# Minibinder variants against a Celerinatantimonas GAF domain-containing protein

Target, a GAF domain-containing protein from Celerinatantimonas: MMDWNNWLNDGCQALGMQSGIVTVCCGRHLTVVHHADRCDLVVSGDSYDRSNTFCNQVMVERNCVTYNAPAGFREQFRLGNIEIATSIQAYIGFPLIVRDAVFGTLSFSSTERKSEGFSAHDLFLVEMMAGDYVHYNLSPDQADL

Starting minibinder: SSVKEIMALIKLPHGIISISKEGDEYEVVLSIDGSDEVYEVENLSEDEVVDLLERIEKDPNNAKEVVEEFKREREEEEQ

A model of the two together, with the target as the first chain:
Amino acid sequence: MMDWNNWLNDGCQALGMQSGIVTVCCGRHLTVVHHADRCDLVVSGDSYDRSNTFCNQVMVERNCVTYNAPAGFREQFRLGNIEIATSIQAYIGFPLIVRDAVFGTLSFSSTERKSEGFSAHDLFLVEMMAGDYVHYNLSPDQADL
Amino acid sequence: SSVKEIMALIKLPHGIISISKEGDEYEVVLSIDGSDEVYEVENLSEDEVVDLLERIEKDPNNAKEVVEEFKREREEEEQ
Repeated sequence: MMDWNNWLNDGCQALGMQSGIVTVCCGRHLTVVHHADRCDLVVSGDSYDRSNTFCNQVMVERNCVTYNAPAGFREQFRLGNIEIATSIQAYIGFPLIVRDAVFGTLSFSSTERKSEGFSAHDLFLVEMMAGDYVHYNLSPDQADL
Repeated sequence: SSVKEIMALIKLPHGIISISKEGDEYEVVLSIDGSDEVYEVENLSEDEVVDLLERIEKDPNNAKEVVEEFKREREEEEQ
């Protein structure tokens, strides 16, 4: 039996990230079904509205999404008092897709910027991990009724 | 490239604005709380992003209408 929480921890180490989660979409909510969190910020079983998350952006884009908090962003775009929605400083996520439907996300996050950003290797790793998760947990044969 | 690079997520009273970079251009996506509907404007210059955000900041409770009007104005200028 695969230990998916330990698998996420290995991903955190390989990417240099603090936290990793797998979420599944149920209606308007994302439920954390597996987690690795060096800061104890998230546990499996937590559920939250998808509209306020980077994970929602992954699901909308149906593609890899990255964030690495840019220096000087507020000055560049002349932001007044508009509130930035998150304290997360780095994020990488990939959709969990089965038969052209998005079932959830695989993602990693940190409260610190990723120095040097995300490499092509980082992108491929997350994509490969998402594909593996889908294969073992969300395969068409297992999900098909 | 095929990766969506988010520049910021901005909180509004009734939703979130995502600003992303695609090559030398920007995209703005408005997501409404409790809805699957999204409102996006693509192929923006930096100055166009500044203009759109300024309009939204002046009327944050009506961001959907602001984004839709902005898109309509751009389409007319392209004629």

Every structure and effect on binding described here came from computation, not from experiment.

## A8G/V29L/E40K

Binder Ala8 rested against target Phe73, while Val29 and Glu40 had no steady target contact. The changes were predicted to favor binding, and this variant became the parent. Lys40 formed a salt bridge with target Glu61, and Leu29 brushed Gln57 and Val60. Gly8 barely reached Phe73, but binder Ile10 and Ile19 now packed against that ring. Charge pairing and closer packing may both have helped.

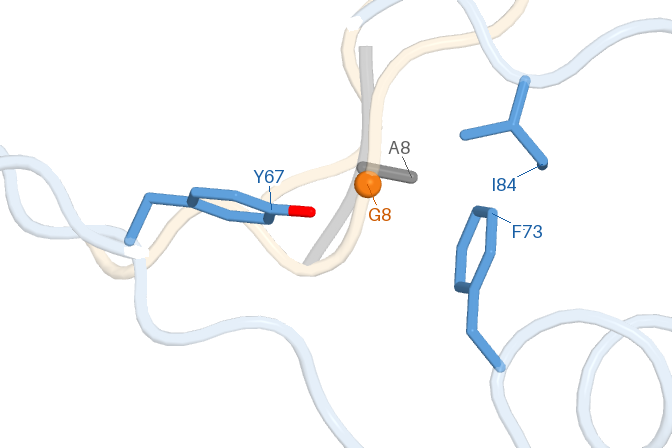
A8G beside target Tyr67, Phe73 and Ile84, with the old side chain gray, the new one orange and target residues blue. These views use one predicted model apiece and draw its polar contacts as dashes; only those that persist from model to model count as bonds in the text.

## S2E/E5Q

Binder Ser2 and Glu5 only grazed target Asn63 and Thr66, respectively. The pair made the binder less sticky in the model. Glu2 gained a backbone hydrogen bond to Asn63 and Gln5 stayed marginal, so the contacts did not explain the decline.

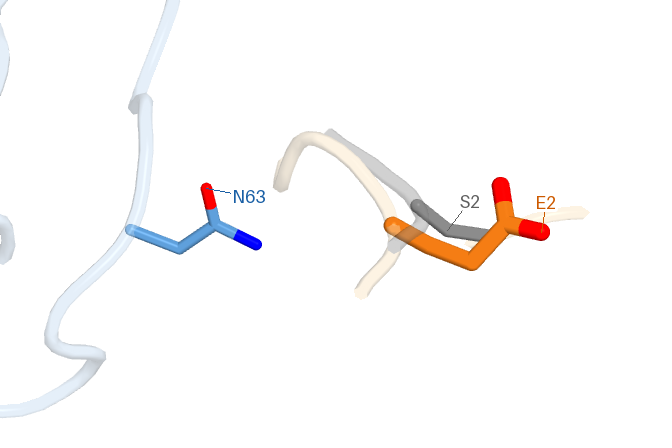
S2E beside target Asn63.

## S20F/V50T

Binder Ser20 lay at the edge of target Gln57, and Val50 packed against Phe77 and Arg78. The predicted grip loosened greatly. Phe20 leaned on target Gln57 and Glu61, and Thr50 kept valine's partners. A bulky ring among polar residues, or a hydroxyl against Phe77, could have been responsible.

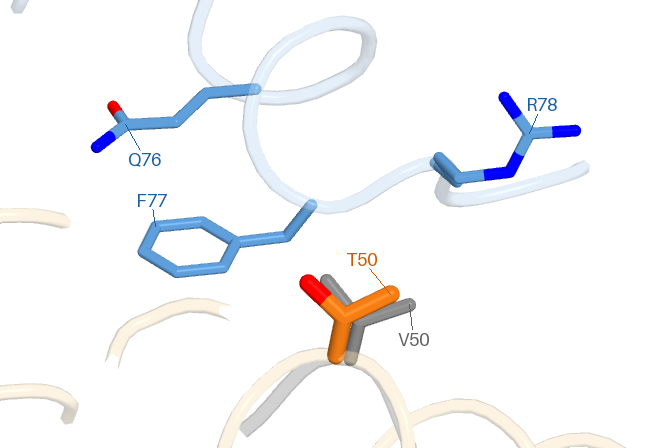
V50T near target Gln76, Phe77 and Arg78.

## S2N/E5S/S18H

Binder Ser2 and Glu5 skimmed target Asn63 and Thr66, and Ser18 hydrogen-bonded to Gln57. Expected binding was far weaker than the parent's. No reliable pose emerged. Histidine may have been too large for serine's place, though it was not tested alone.

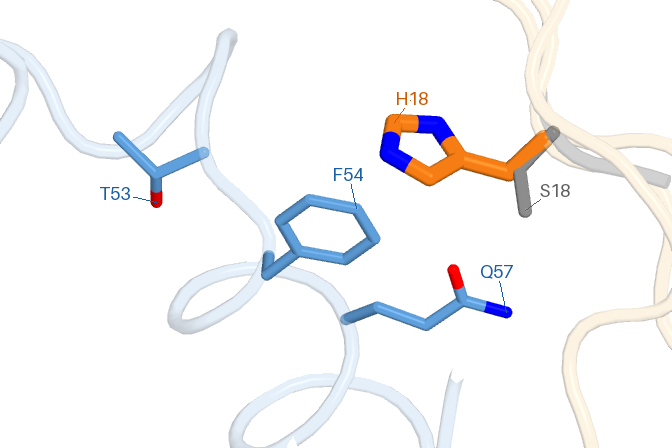
S18H near target Thr53, Phe54 and Gln57.

## M7G/S31T/L53M

Binder Met7 covered target Pro70 and Phe73, Ser31 grazed Asn56, and Leu53 lay against Phe77 and Leu79. What followed was a large predicted impairment. Gly7 hardly reached methionine's partners, Thr31 remained peripheral, and Met53 kept only Leu79. Lost hydrophobic packing on both phenylalanines was the likely cost.

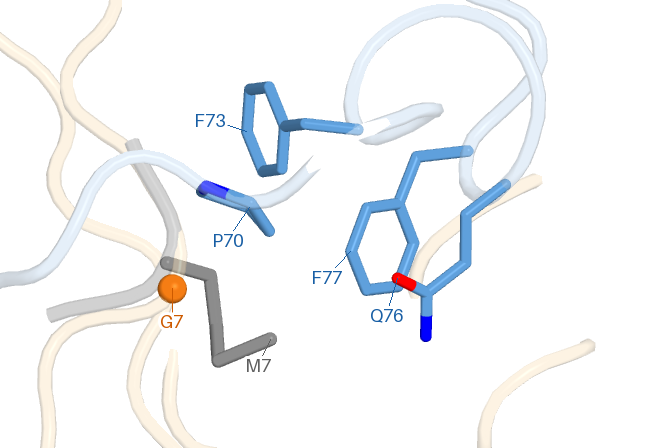
M7G near target Pro70, Phe73, Gln76 and Phe77.

## I6F/V50W/E57F

Binder Ile6 nestled among target Phe54, Gln57, Val65 and Tyr67, with backbone pairing to Thr66. Binder Val50 met Phe77 and Arg78, while Glu57 touched Ile82 and hydrogen-bonded to the backbone of Gly80 and Asn81. Much of the predicted affinity was lost. The model found no convincing pose, perhaps because three aromatic rings overfilled occupied sites. Phenylalanine also could not make glutamate's side-chain hydrogen bonds.

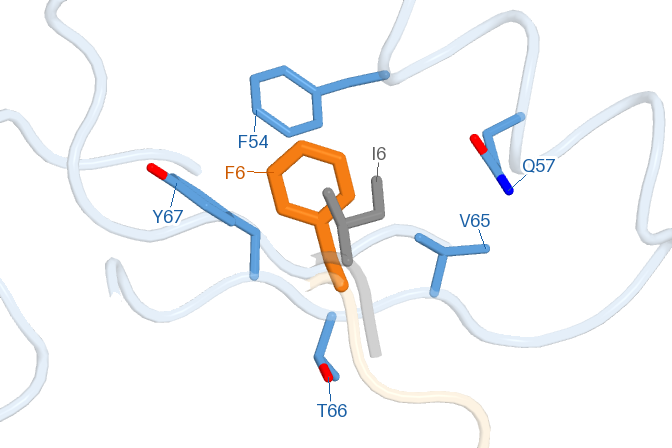
I6F laid onto the parent's pose, among target Phe54, Gln57, Val65, Thr66 and Tyr67.

## I10L/E27L/L53R

Binder Ile10 packed against target Phe73, Leu79 and Ile82, Glu27 sat near the like-charged Glu61, and Leu53 touched Phe77 and Leu79. The computed effect was strongly unfavorable. The binder's placement became uncertain. Arginine's charge on a hydrophobic patch was a plausible cause, as was leucine's different branching at position 10.

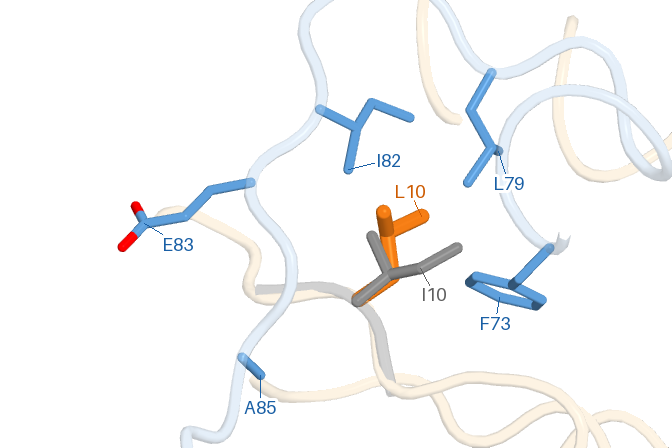
I10L laid onto the parent's pose, near target Phe73, Leu79, Ile82, Glu83 and Ala85.

## S18L/K40Y

Binder Ser18 hydrogen-bonded to target Gln57, and Lys40 paired with Glu61. These changes left the modelled binder less sticky. Leu18 merely packed against Gln57, Tyr40 made no lasting contact, and binder Met7 slipped off Phe73. Giving up both polar interactions probably contributed.

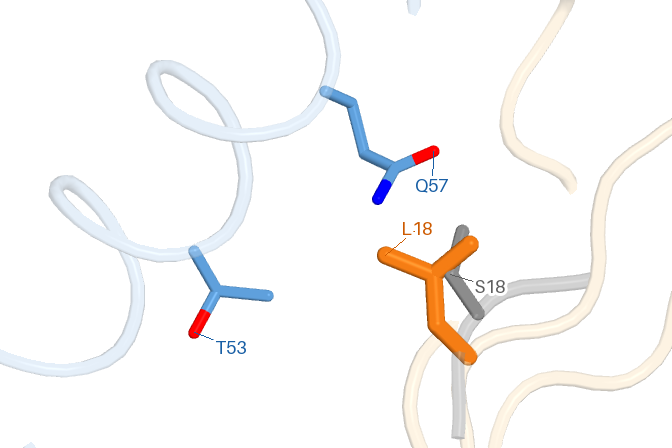
S18L beside target Thr53 and Gln57.

## L9Y/I16F/I19S

Binder Leu9 packed on target Phe54 and paired its backbone with Ala85. Binder Ile16 grazed Thr53 and Ala85, and Ile19 contacted Phe73 and Phe77. The computed hold loosened sharply. No dependable pose remained. The new rings may have crowded the interface, while serine offered little to the target's phenylalanines.

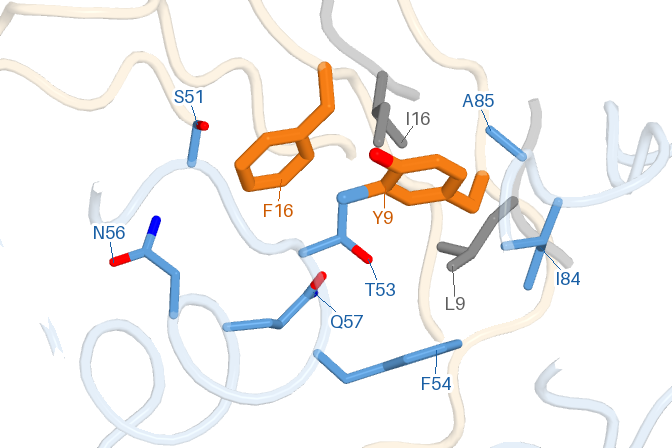
L9Y and I16F near target Ser51, Thr53, Phe54, Asn56, Gln57, Ile84 and Ala85.

## G8R/L29V/K40E

Binder Gly8 lay just within reach of target Tyr67 and Phe73, Leu29 brushed Gln57 and Val60, and Lys40 bridged to Glu61. Binding was expected to fall far below the parent's. The complex could not be modelled confidently. Since the starting design had docked with Val29 and Glu40, suspicion fell on arginine, probably too bulky beside the aromatic rings.

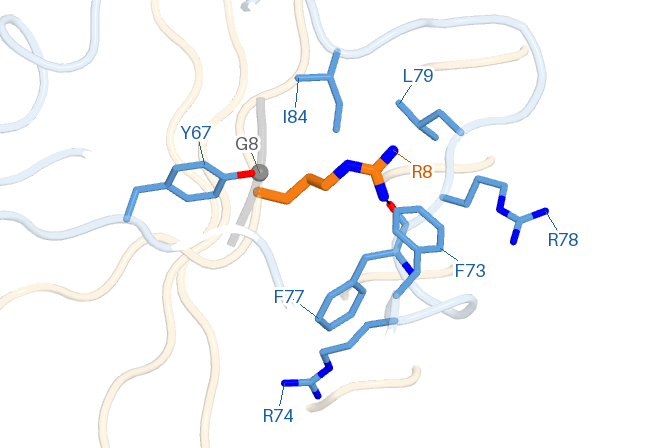
G8R among target Tyr67, Phe73, Arg74, Phe77, Arg78, Leu79 and Ile84.

## G8A/L29V/R74K

Binder Gly8 barely met target Tyr67 and Phe73, Leu29 skimmed Gln57 and Val60, and Arg74 had no steady partner. The predicted result was impaired binding. Ala8 packed on Phe73 again, binder Ile19 lost target Phe77, Val29 stayed marginal, and Lys74 made no lasting contact. Lys40 was retained, suggesting that Gly8 or Leu29 had also helped the parent, although R74K clouded the comparison.

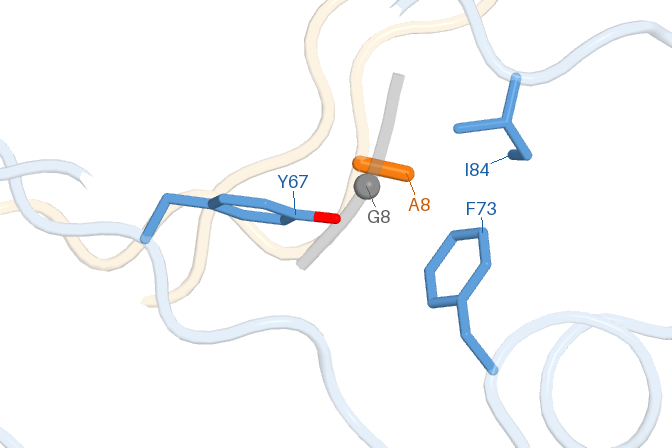
G8A beside target Tyr67, Phe73 and Ile84.

## S1I/M7L/E27N

Binder Ser1 grazed target Asn63, Met7 packed against Pro70 and Phe73, and Glu27 lay near Glu61. Predicted affinity was neither gained nor lost, so the parent stayed. Ile1 made only glancing contacts, and Asn27 removed the like-charge pairing. Leu7 traded target Pro70 for Phe77 while keeping Phe73, suggesting that another sizeable hydrophobic residue could serve here.

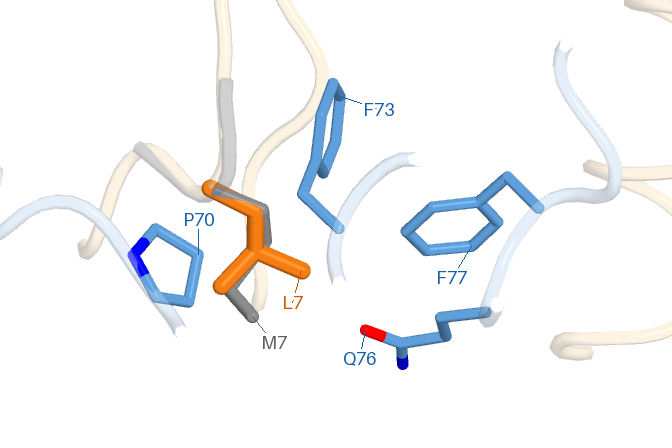
M7L near target Pro70, Phe73, Gln76 and Phe77.

## I6H/V50R

Binder Ile6 contacted target Phe54, Gln57, Val65 and Tyr67, and Val50 rested on Phe77 and Arg78. The modelled effect was highly unfavorable. His6 kept its backbone bond to Thr66 but packed only on Val65. Arg50 hydrogen-bonded to the target's Gln76 backbone, yet brought positive charge near Arg78. Binder Lys4 lost its backbone bond to Thr66, and Lys40 its salt bridge. Poorer packing and repulsion probably both mattered.

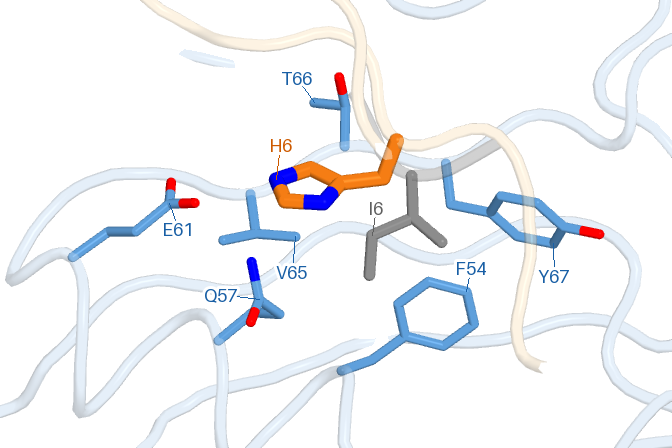
I6H among target Phe54, Gln57, Glu61, Val65, Thr66 and Tyr67.

## V3A/I16S

Binder Val3 packed against target Cys64 and Leu123, while Ile16 barely reached Thr53 and Ala85. The binder became stickier in the prediction, and this variant took over as parent. Ala3 kept both contacts. Ser16 hydrogen-bonded to the target's Ser51 backbone and packed on Asn52, and binder Leu29 settled against Val60. A small hydroxyl seemed to suit this polar loop, though neither change was isolated.

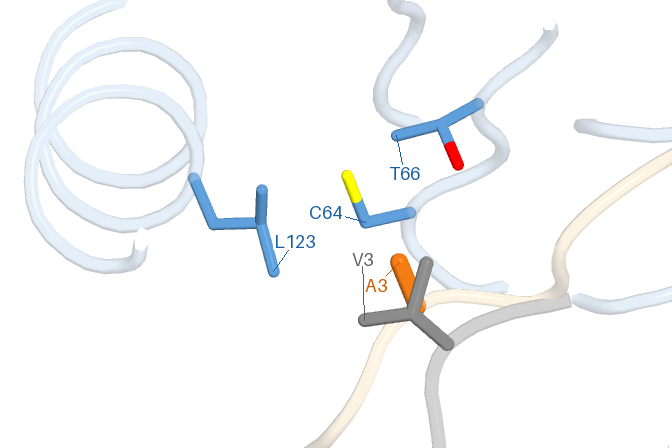
V3A beside target Cys64, Thr66 and Leu123.

## S2N/L9M/I17L

Binder Ser2 skimmed target Asn63 and Cys64, Leu9 packed on Thr53, Phe54 and Ala85, and Ile17 had no steady partner. The predicted grip neither tightened nor loosened, and the parent was kept. Asn2 made a backbone hydrogen bond to Asn63, Met9 added Asn52 to leucine's contacts, and Leu17 remained uninvolved. Methionine apparently filled much the same role as leucine.

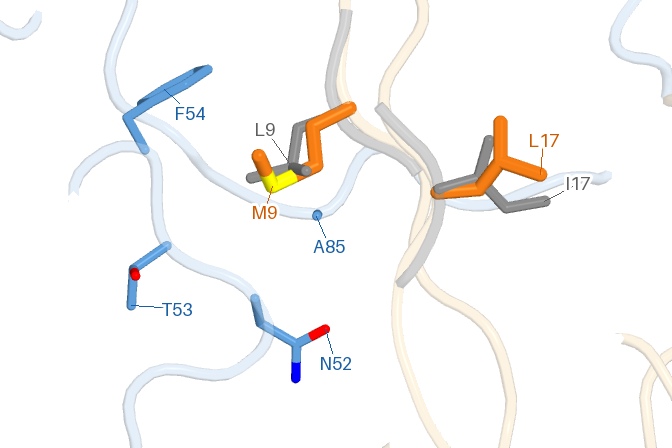
L9M and I17L, with target Asn52, Thr53, Phe54 and Ala85.

## I32E/D36E

Binder Ile32 and Asp36 both barely touched target Arg28. Expected binding was on par with the parent's, and neither change was kept. Glu32 grazed target Ser51 and Glu36 packed on Gly27. Neither formed a salt bridge with Arg28, which may explain why the added charge brought nothing.

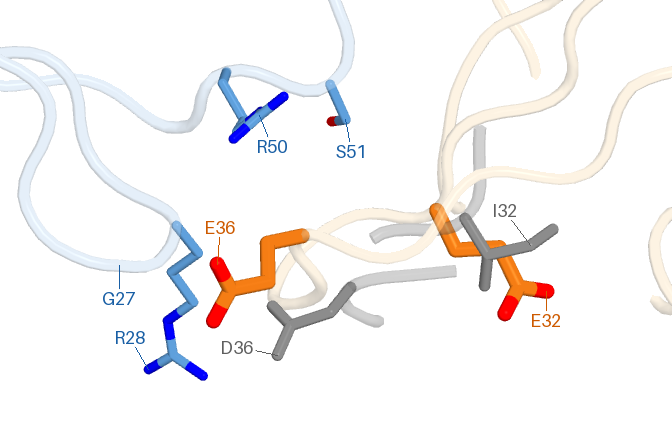
D36E and I32E near target Gly27, Arg28, Arg50 and Ser51.

## G8A/K40T/L53K

Binder Gly8 sat at the fringe of target Tyr67 and Phe73, Lys40 paired with Glu61, and Leu53 packed on Phe77 and Leu79. A severe impairment followed in the model. Ala8 only grazed the phenylalanines, Thr40 lost the salt bridge, and Lys53 kept only Leu79. Binder Met7, Ile10 and Lys11 each lost a packing contact too, so the damage was probably shared.

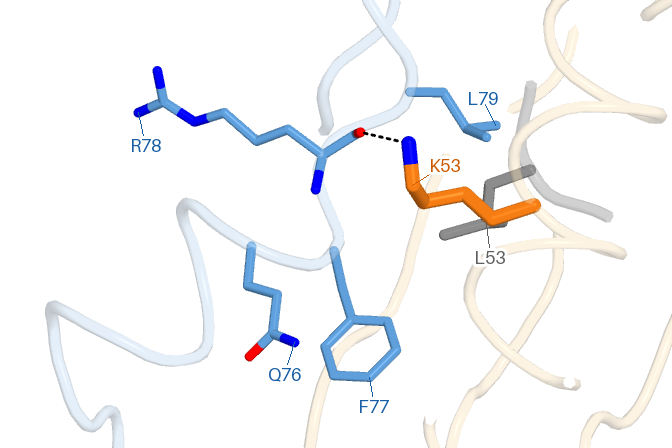
L53K near target Gln76, Phe77, Arg78 and Leu79.

## A3G/L29P/E46R

Binder Ala3 touched target Cys64 and Leu123, Leu29 rested on Val60, and Glu46 hydrogen-bonded to Gln76 and packed on it and Phe77. Computed affinity dropped steeply. Gly3 and Pro29 lost their packing, and proline may have distorted its strand. Arg46 kept Phe77 and bonded to the Gln76 backbone, while binder Tyr26 lost its hydrogen bond to Gln76.

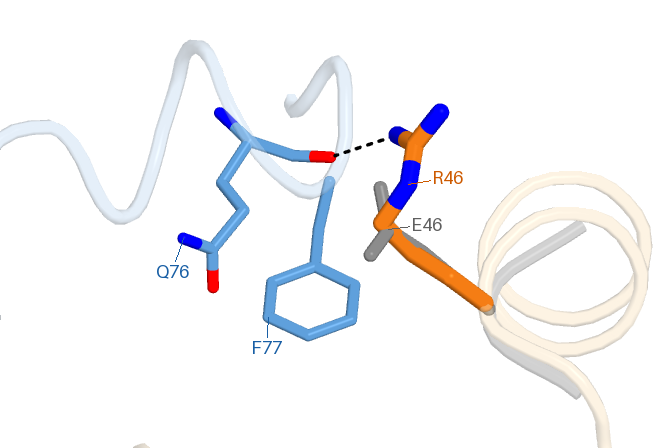
E46R beside target Gln76 and Phe77.

## L9M/I19L/E46R

Binder Leu9 contacted target Thr53, Phe54 and Ala85, Ile19 met Phe73 and Phe77, and Glu46 engaged Gln76 and Phe77. The predicted effect was unfavorable. Met9 exchanged Thr53 for Asn52, and Leu19 kept both rings. Arg46 again bonded to the Gln76 backbone, and the bond from binder Tyr26 again vanished. Since L9M had appeared in a neutral variant, E46R was the likelier cause, though I19L could not be excluded.

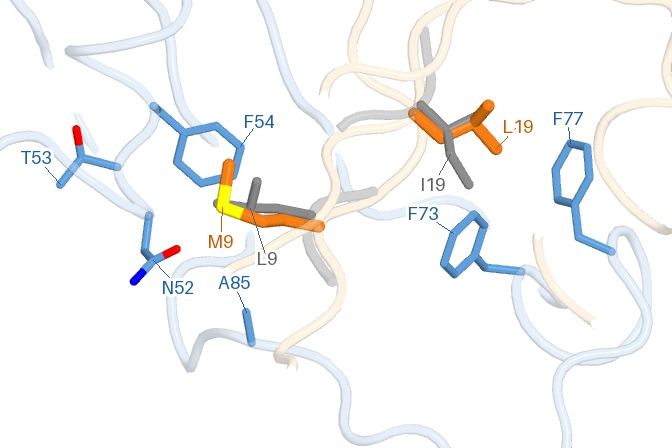
L9M and I19L near target Asn52, Thr53, Phe54, Phe73, Phe77 and Ala85.

## The best design and what the target wants

The best design combined A8G/V29L/E40K with V3A/I16S. It had a confidently modelled interface and was predicted to bind far better than the starting design.

Final sequence: SSAKEIMGLIKLPHGSISISKEGDEYEVLLSIDGSDEVYKVENLSEDEVVDLLERIEKDPNNAKEVVEEFKREREEEEQ

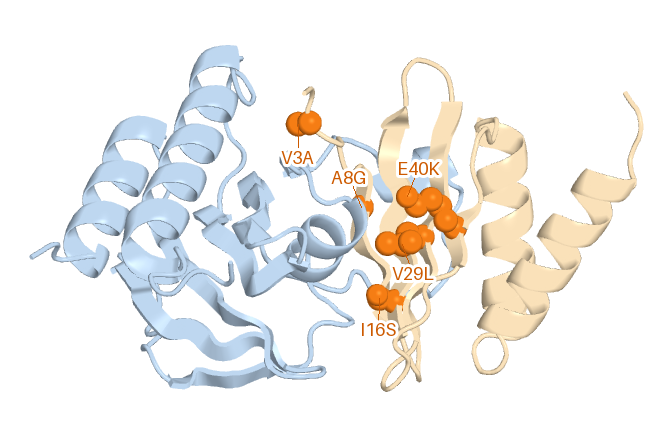
The final complex, with the target pale blue, the binder pale orange and side chains that differ from the start as orange spheres.

Most changes were tested in groups, so preferences at single positions remained inferences. The predictions favored backbone pairing from binder Lys4 and Ile6 to target Cys64 and Thr66, and from binder Leu9 and Lys11 to target Ala85 and Glu83. Aliphatic side chains carried much of the packing: binder Ile6 and Leu9 around target Phe54, and binder Met7, Ile10, Ile19, Val49, Val50 and Leu53 across target Phe73, Phe77 and Leu79. Leucine at 7 and methionine at 9 appeared tolerable. The best design also had glycine at 8, alanine at 3 and leucine at 29, the last against target Val60.

Around this core, the predictions favored matched polar partners: binder Ser16 with the target's Ser51 backbone, Ser18 with Gln57, Lys40 with Glu61, Tyr26 and Glu46 with Gln76, and Glu57 with the backbone of Gly80 and Asn81. They argued against aromatic rings at binder positions 6, 9, 16, 20 and 50, larger residues at 8 and 18, positive charge at 46, 50 and 53, and stripping away the hydrophobic side chains at 7 and 19.